# Mutations in a helical minibinder against holo-[acyl-carrier-protein] synthase

A helical arginine stands out in the site addressed here on holo-[acyl-carrier-protein] synthase from Bacillota: the starting design, a 63-residue minibinder, surrounds it with both acidic and hydrophobic side chains. Nearby lie a nonpolar patch, further basic residues and a glycine-rich loop. All structures and binding effects below are computed, and none is a laboratory measurement.

Target sequence: MITGIGMDIVEVSRVKKAIISDHFVTRVFTPAEIEYCRSRGQQAAQSFAARFAAKEAIMKAFGTGLRGGKLTDMEILPDELGCPQTRLTGYFADLARTKGVKNIWLSLTHTKEYGAAQCVMEA

Starting binder sequence: EELTEDEILYLFIRVYFQGGDDEFFKLFEKLIENFDSENFEKDKEELLDELSNYIAKNKLKLR

Computed backbone of the complex, before any changes:
């Protein structure tokens, strides 16, 4: 049963400016996300933007916003086929358990100007 | 009732990504640079006041 959906779009230019700061990067993204996004070379900013949009989409699908959680409690990395996979920890792992969430489906995309994501949650 | 440090960070991120200008980015940088500082608890009320003033001055509505 679908229990939530969410979508977000983020301007790459704003993300590109913000990720110059390591303080910003480490508070928003997990170490594994940072390593992955930086490995993308000229598309690093787009990769970061899509993942930020994904975290927003996940929060919208839960319907709670951040509440007592952290942005690093949501980790989005590609699997071996390149498909985005979500790993929840901390506050959001507990929230998913309480709500009986079984699956979190993500789709990520970007252009030169925008990163976007959508999320569908199943319980 | 009091916002956590991560909730404050997220609020500033939302303002910035929803159309904050170069003036706001300087305020955002100030938050980021001091975020892990022992002085953050002393500075957070000032930072929140600056944010509120920015939102009012620019007539922003957060999504």
């Amino acid at each position: 049963m679908i229990t939530g959906i969410g979508m977000d779009i983020v301007e790459v230019s704003r993300v590109k400016k913000a990720i110059i700061s390591d303080h910003f990067v480490t508070r928003v993204f997990t170490p594994a996300e940072i390593e992955y996004c930086r490995s993308r070379g000229q598309q690093a900013a787009q990769s970061f933007a899509a993942r930020f949009a994904a975290k927003e989409a996940i929060m919208k699908a839960f319907g709670t916003g951040l509440r007592g959680g952290k942005l690093t409690d949501m980790e989005i990395l590609p699997d071996e086929l390149g498909c985005p996979q979500t790993r929840l920890t901390g506050y959001f792992a507990d929230l998913a358990r309480t709500k009986g969430v079984k699956n979190i489906w993500l789709s990520l995309t970007h252009t030169k100007e925008y990163g976007a994501a959508q999320c569908v949650m199943e319980a | 009732e009091e916002l956590t440090e991560d909730e404050i960070l997220y609020l500033f991120i939302r303002v910035y990504f929803q159309g904050g200008d170069d003036e706001f980015f300087k305020l955002f940088e100030k938050l980021i640079e001091n975020f892990d500082s022992e002085n953050f608890e002393k500075d957070k009320e000032e930072l929140l006041d600056e944010l509120s003033n920015y939102i009012a001055k620019n007539k922003l509505k957060l999504r």

The arginine is target R27, which forms salt bridges with binder D6 and D36 and rests against binder L9 and F35. Along binder helix 1, Y10 lies among target E56, M59, L66 and L71, I13 and F17 cover the patch around target F24 and F52, and Y16 meets target R14. Binder helix 2 faces target K17, H23 and F24. Each candidate is made from the working design, the best sequence up to that point, and is compared with it.

## Y16->R

With Y16->R in binder helix 1, predicted affinity is lower. Arginine keeps the backbone hydrogen bond to target R14, but where the tyrosine ring packs against that residue, it places a second positive charge. Repulsion and lost packing probably outweigh a new contact between binder F17 and target A18. The starting sequence remains the working design.

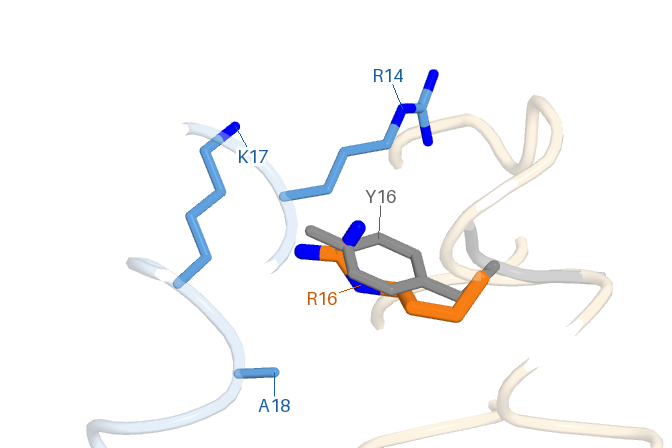
Binder Y16->R beside target R14, K17 and A18, with the old side chain in gray, the new one in orange and target residues in blue. Here and below, any dashes link polar atoms that lie close in one sampled model; the description keeps to bonds found in a majority of the models.

## Y10->K

The helix 1 mutation Y10->K is computed to be unfavorable. Lysine still lies against target M59, L66 and L71, and it hydrogen-bonds to the backbone of target L66, G68 and G69. Binder L11 and R14 also gain contacts with this loop. However, the tyrosine's hydrogen bond and packing with target E56 disappear, which suggests that a rigid ring reaching E56 is worth more than a flexible chain engaging the loop. Y10 stays.

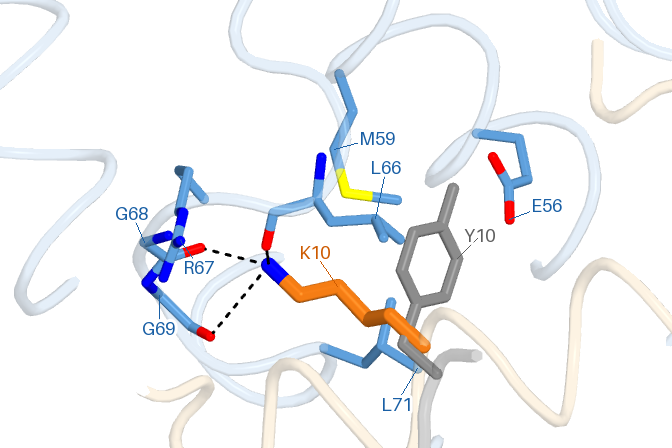
Binder Y10->K with target E56, M59, L71 and the loop from L66 to G69.

## Y16->W

The candidate carrying Y16->W is predicted to bind more tightly. Tryptophan retains the backbone hydrogen bond and packing with target R14, adds a hydrogen bond to that residue's backbone, and extends to target K17. Elsewhere, binder F25 gains target A18 while binder F17 loses target V10. The indole plausibly suits this basic surface because it offers a broad aromatic face and an NH donor without adding charge. This candidate becomes the working design.

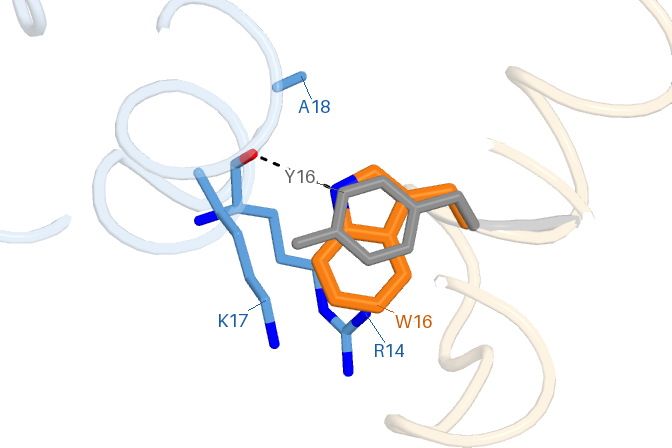
Binder Y16->W with target R14, K17 and A18.

## F25->K

F25->K, in binder helix 2, gives a predicted loss. Phenylalanine rests against target K17 and A18, whereas lysine only grazes K17. The salt bridges from binder D22 to target K17 and from binder D36 to target R27 are also lost, and binder F17 trades target F24 for V10. Removing the ring seems to loosen the interface beyond this one position, and the mutation is dropped.

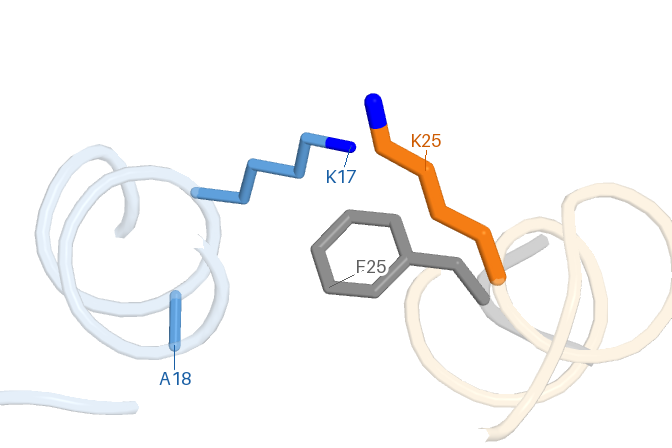
Binder F25->K next to target K17 and A18.

## E5->K, F17->M and I32->L

Combining E5->K and F17->M in helix 1 with I32->L in helix 2 yields a predicted gain. The contacts do not account for it. Binder M17 meets target R14, V15, F24 and F52 just as the phenylalanine does, and binder L32 keeps the isoleucine's contacts with target H23 and F24. Position 5 goes from a marginal contact with target R27 to no stable contact, and binder D6 loses its salt bridge to R27. A subtly better nonpolar fit is possible, but no single mutation can be credited. All three enter the working design.

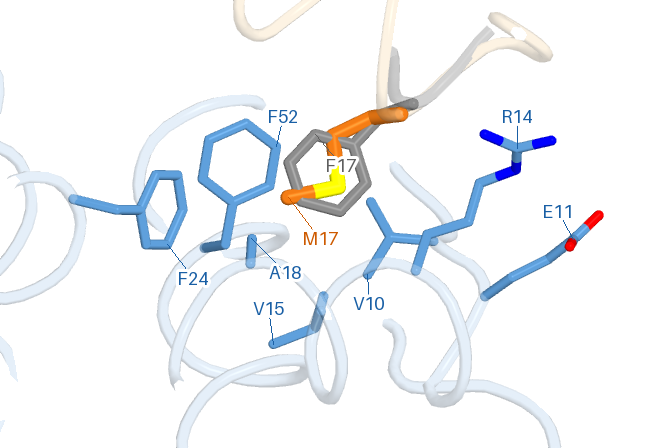
Binder F17->M among target V10, E11, R14, V15, A18, F24 and F52.

## E29->L

Predicted affinity is about the same with E29->L. This helix 2 glutamate has no lasting contact with the target, and leucine only brushes target S21. The position appears too peripheral for added hydrophobic surface to matter, and E29 is retained.

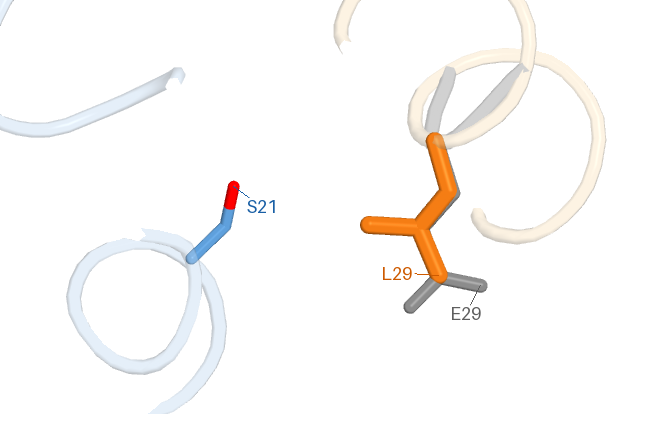
Binder E29->L near target S21.

## F28->L

F28->L, also in helix 2, is computed to be roughly neutral. The smaller side chain gives up the ring's contact with target F24. That contact may be dispensable because binder I13, M17 and L32 also cover F24. The working design keeps F28.

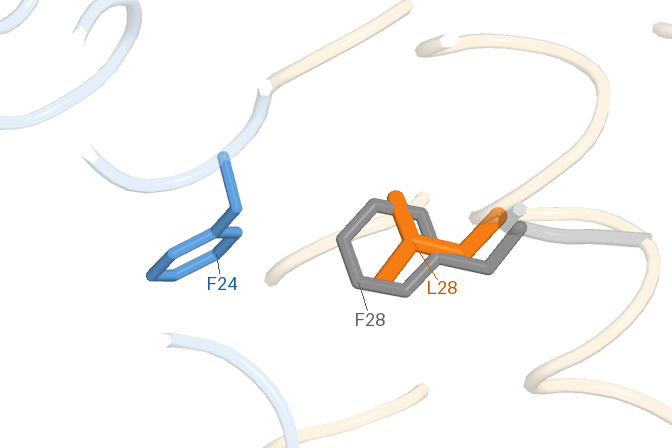
Binder F28->L with target F24.

## F25->Q

With F25->Q, the binder is predicted to bind more weakly. Glutamine loses target A18 and hardly reaches target K17, and the salt bridge from binder D22 to K17 again breaks. Since a neutral replacement is unfavorable as well as a positive one, the likely common cause is the missing hydrophobic ring, which may also hold K17 in place for D22. F25 is kept.

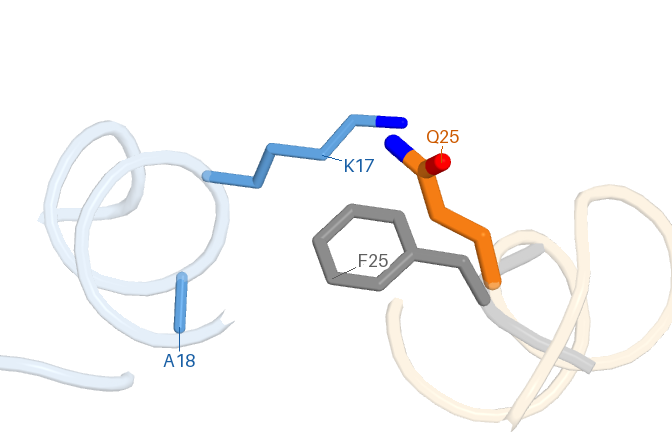
Binder F25->Q beside target K17 and A18.

## S52->N

S52->N leaves predicted binding essentially unchanged. The position lies in binder helix 3, where neither serine nor asparagine makes a persistent target contact, so little effect is expected from exchanging one small polar group for another. The mutation is not adopted.

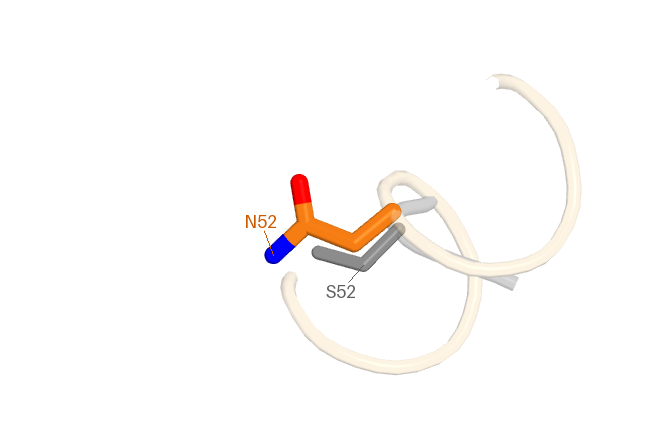
Binder S52->N, with no target residue close enough to be drawn.

## E7->D, R14->K and L32->I

The candidate with E7->D, R14->K and L32->I is predicted to bind worse. In helix 1, binder E7 lies against target L66 and R67, while the shorter aspartate only skims that loop. Binder position 14 is marginally in touch with target E56 as either arginine or lysine, and position 32 keeps target H23 and F24. Reduced reach at position 7 is the most visible change, although its effect cannot be separated from the others. None of the three is carried forward.

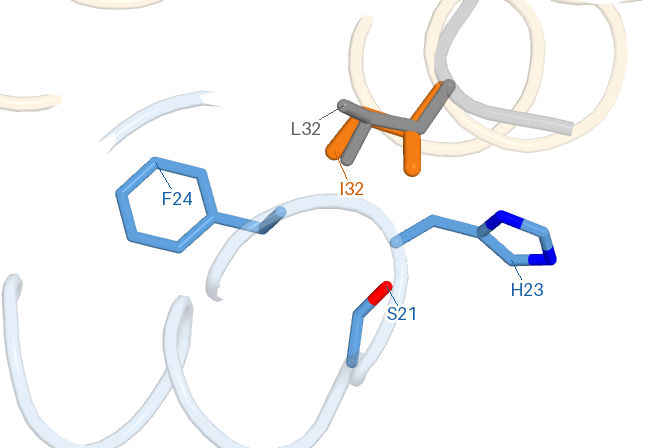
Binder L32->I with target S21, H23 and F24.

## E7->Y, W16->D and L32->N

Together, E7->Y, W16->D and L32->N produce a large predicted loss. Binder D16 lacks the tryptophan's hydrogen bonds to target R14 and its packing against R14 and K17. Binder Y7 keeps target L66 but loses R67. Binder N32 stays against target H23, gives up F24 and forms a hydrogen bond to R27.

Other interactions go too: binder G20 with target R14, binder D22 with target K17, and binder F25 with target A18. These losses cluster around position 16, suggesting that a complementary charge is no substitute for an aromatic ring there, though all three mutations may contribute. The working design is unchanged.

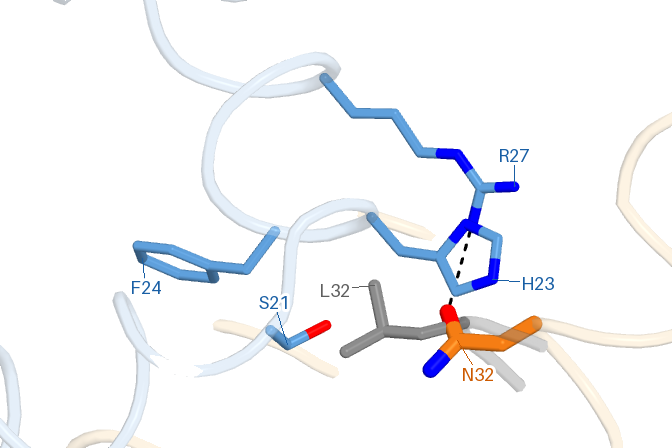
Binder L32->N with target S21, H23, F24 and R27.

## F35->Y

F35->Y, in helix 2, makes no appreciable difference to predicted affinity. Either ring lies against target R27, and the added hydroxyl finds no hydrogen-bonding partner on the target. A salt bridge appears between binder R63 and target D8 without an evident net benefit. The mutation is not taken up.

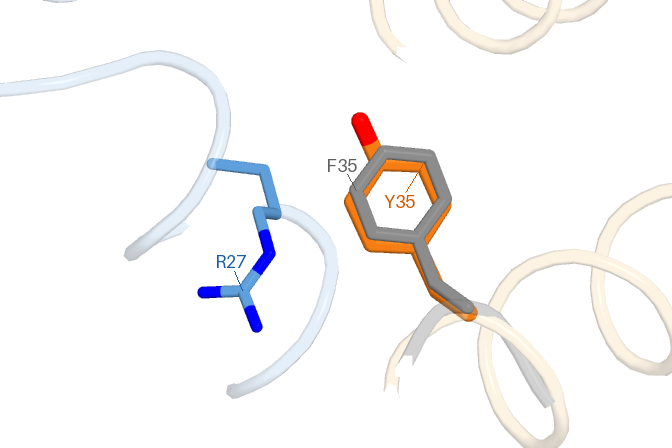
Binder F35->Y against target R27.

## E33->Q

The E33->Q candidate is predicted to bind about as well as the working design. Both side chains make only a glancing contact from helix 2 to target H23, so the charge here seems to count for little. E33 stays in place.

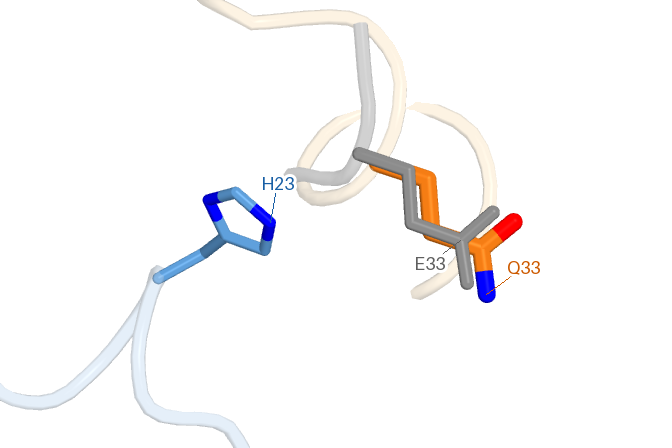
Binder E33->Q near target H23.

## F28->L and D36->A

Pairing F28->L with D36->A is computed to be about neutral. Leucine again loses target F24, and alanine removes the salt bridge from binder loop residue D36 to target R27. Because F28->L is also neutral alone, this bridge appears to add little, as is common for charge pairs that compete with water. Neither mutation is kept.

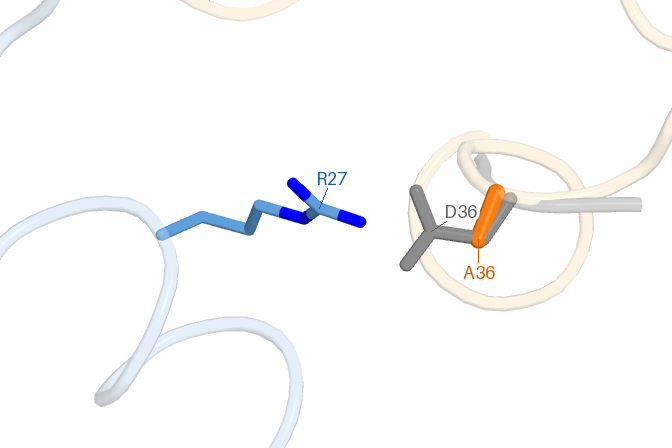
Binder D36->A with target R27.

## F35->I and L51->I

With F35->I and L51->I, predicted affinity is higher. Binder I35 packs against target R27 as the phenylalanine does, while position 51 in helix 3 has no stable target contact before or after. The differences arise elsewhere: binder K5 now lies against R27, binder D6 regains its salt bridge to R27, and binder D36 hydrogen-bonds to target H23. A smaller side chain at 35, altered packing within the binder at 51, or both may let the helices settle more closely around R27. The pair joins the working design.

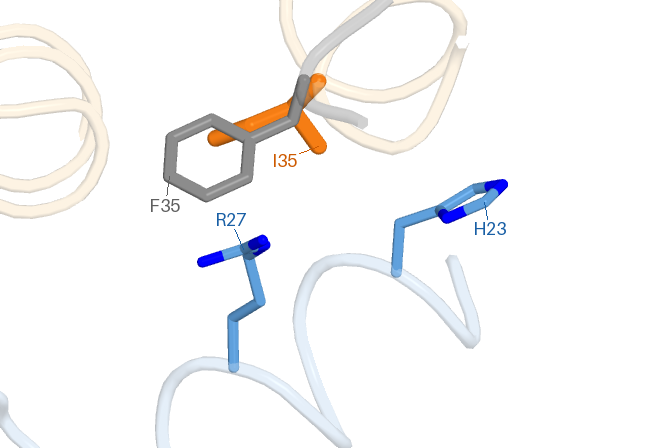
Binder F35->I with target H23 and R27.

## G20->Y

The loop mutation G20->Y results in lower predicted affinity. The backbone hydrogen bond to target R14 persists, so the contacts offer no explanation. Glycine may better accommodate the turn between binder helices 1 and 2, since it can adopt backbone angles that are costly for other residues. G20 is retained.

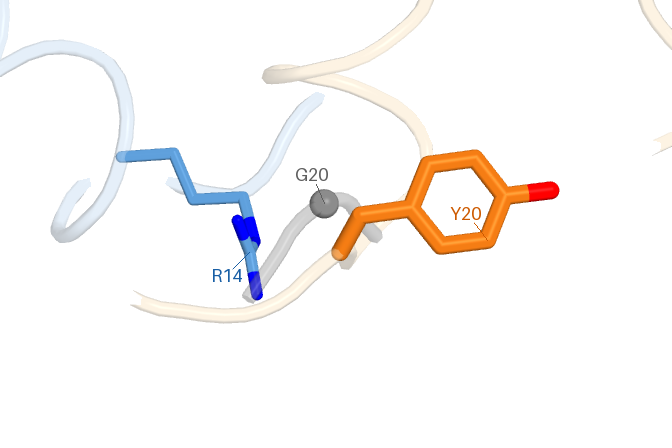
Binder G20->Y beside target R14.

## The final design

The best design overall is the candidate that introduces F35->I and L51->I. It also carries E5->K, Y16->W, F17->M and I32->L. It is predicted to bind far more tightly than the starting design, and its interface is modelled with confidence.

Final binder sequence: EELTKDEILYLFIRVWMQGGDDEFFKLFEKLLENIDSENFEKDKEELLDEISNYIAKNKLKLR

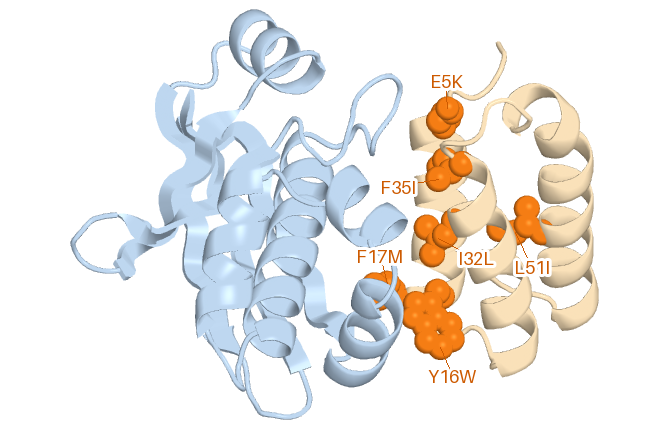
The whole final complex, with the target in pale blue, the binder in pale orange and side chains that differ from the start as orange spheres.

## What the target wants from a binder

The predictions favor uncharged rings against the target's R14, K17 and A18: tryptophan at binder position 16 and phenylalanine at 25, with glycine at 20 in the connecting turn. At position 10 they prefer tyrosine, which both packs among target M59, L66 and L71 and hydrogen-bonds to E56. Nonpolar binder residues I13, M17 and L32 cover the patch around target F24 and F52, I35 and D6 engage target R27, and E7 reaches the loop at target R67. Support for E7, M17, L32 and I35 comes only from combined mutations, and I13 and D6 are never varied.

The tested replacements at binder positions 28, 29, 33, 36 and 52 have little predicted effect. The changes to avoid are lysine at 10, a charged residue at 16, a polar or charged residue at 25, and a bulky ring at 20. Although this site is rich in charged residues, the predictions favor side chains that pack closely against them, and an extra salt bridge or hydrogen bond does not reliably raise predicted affinity.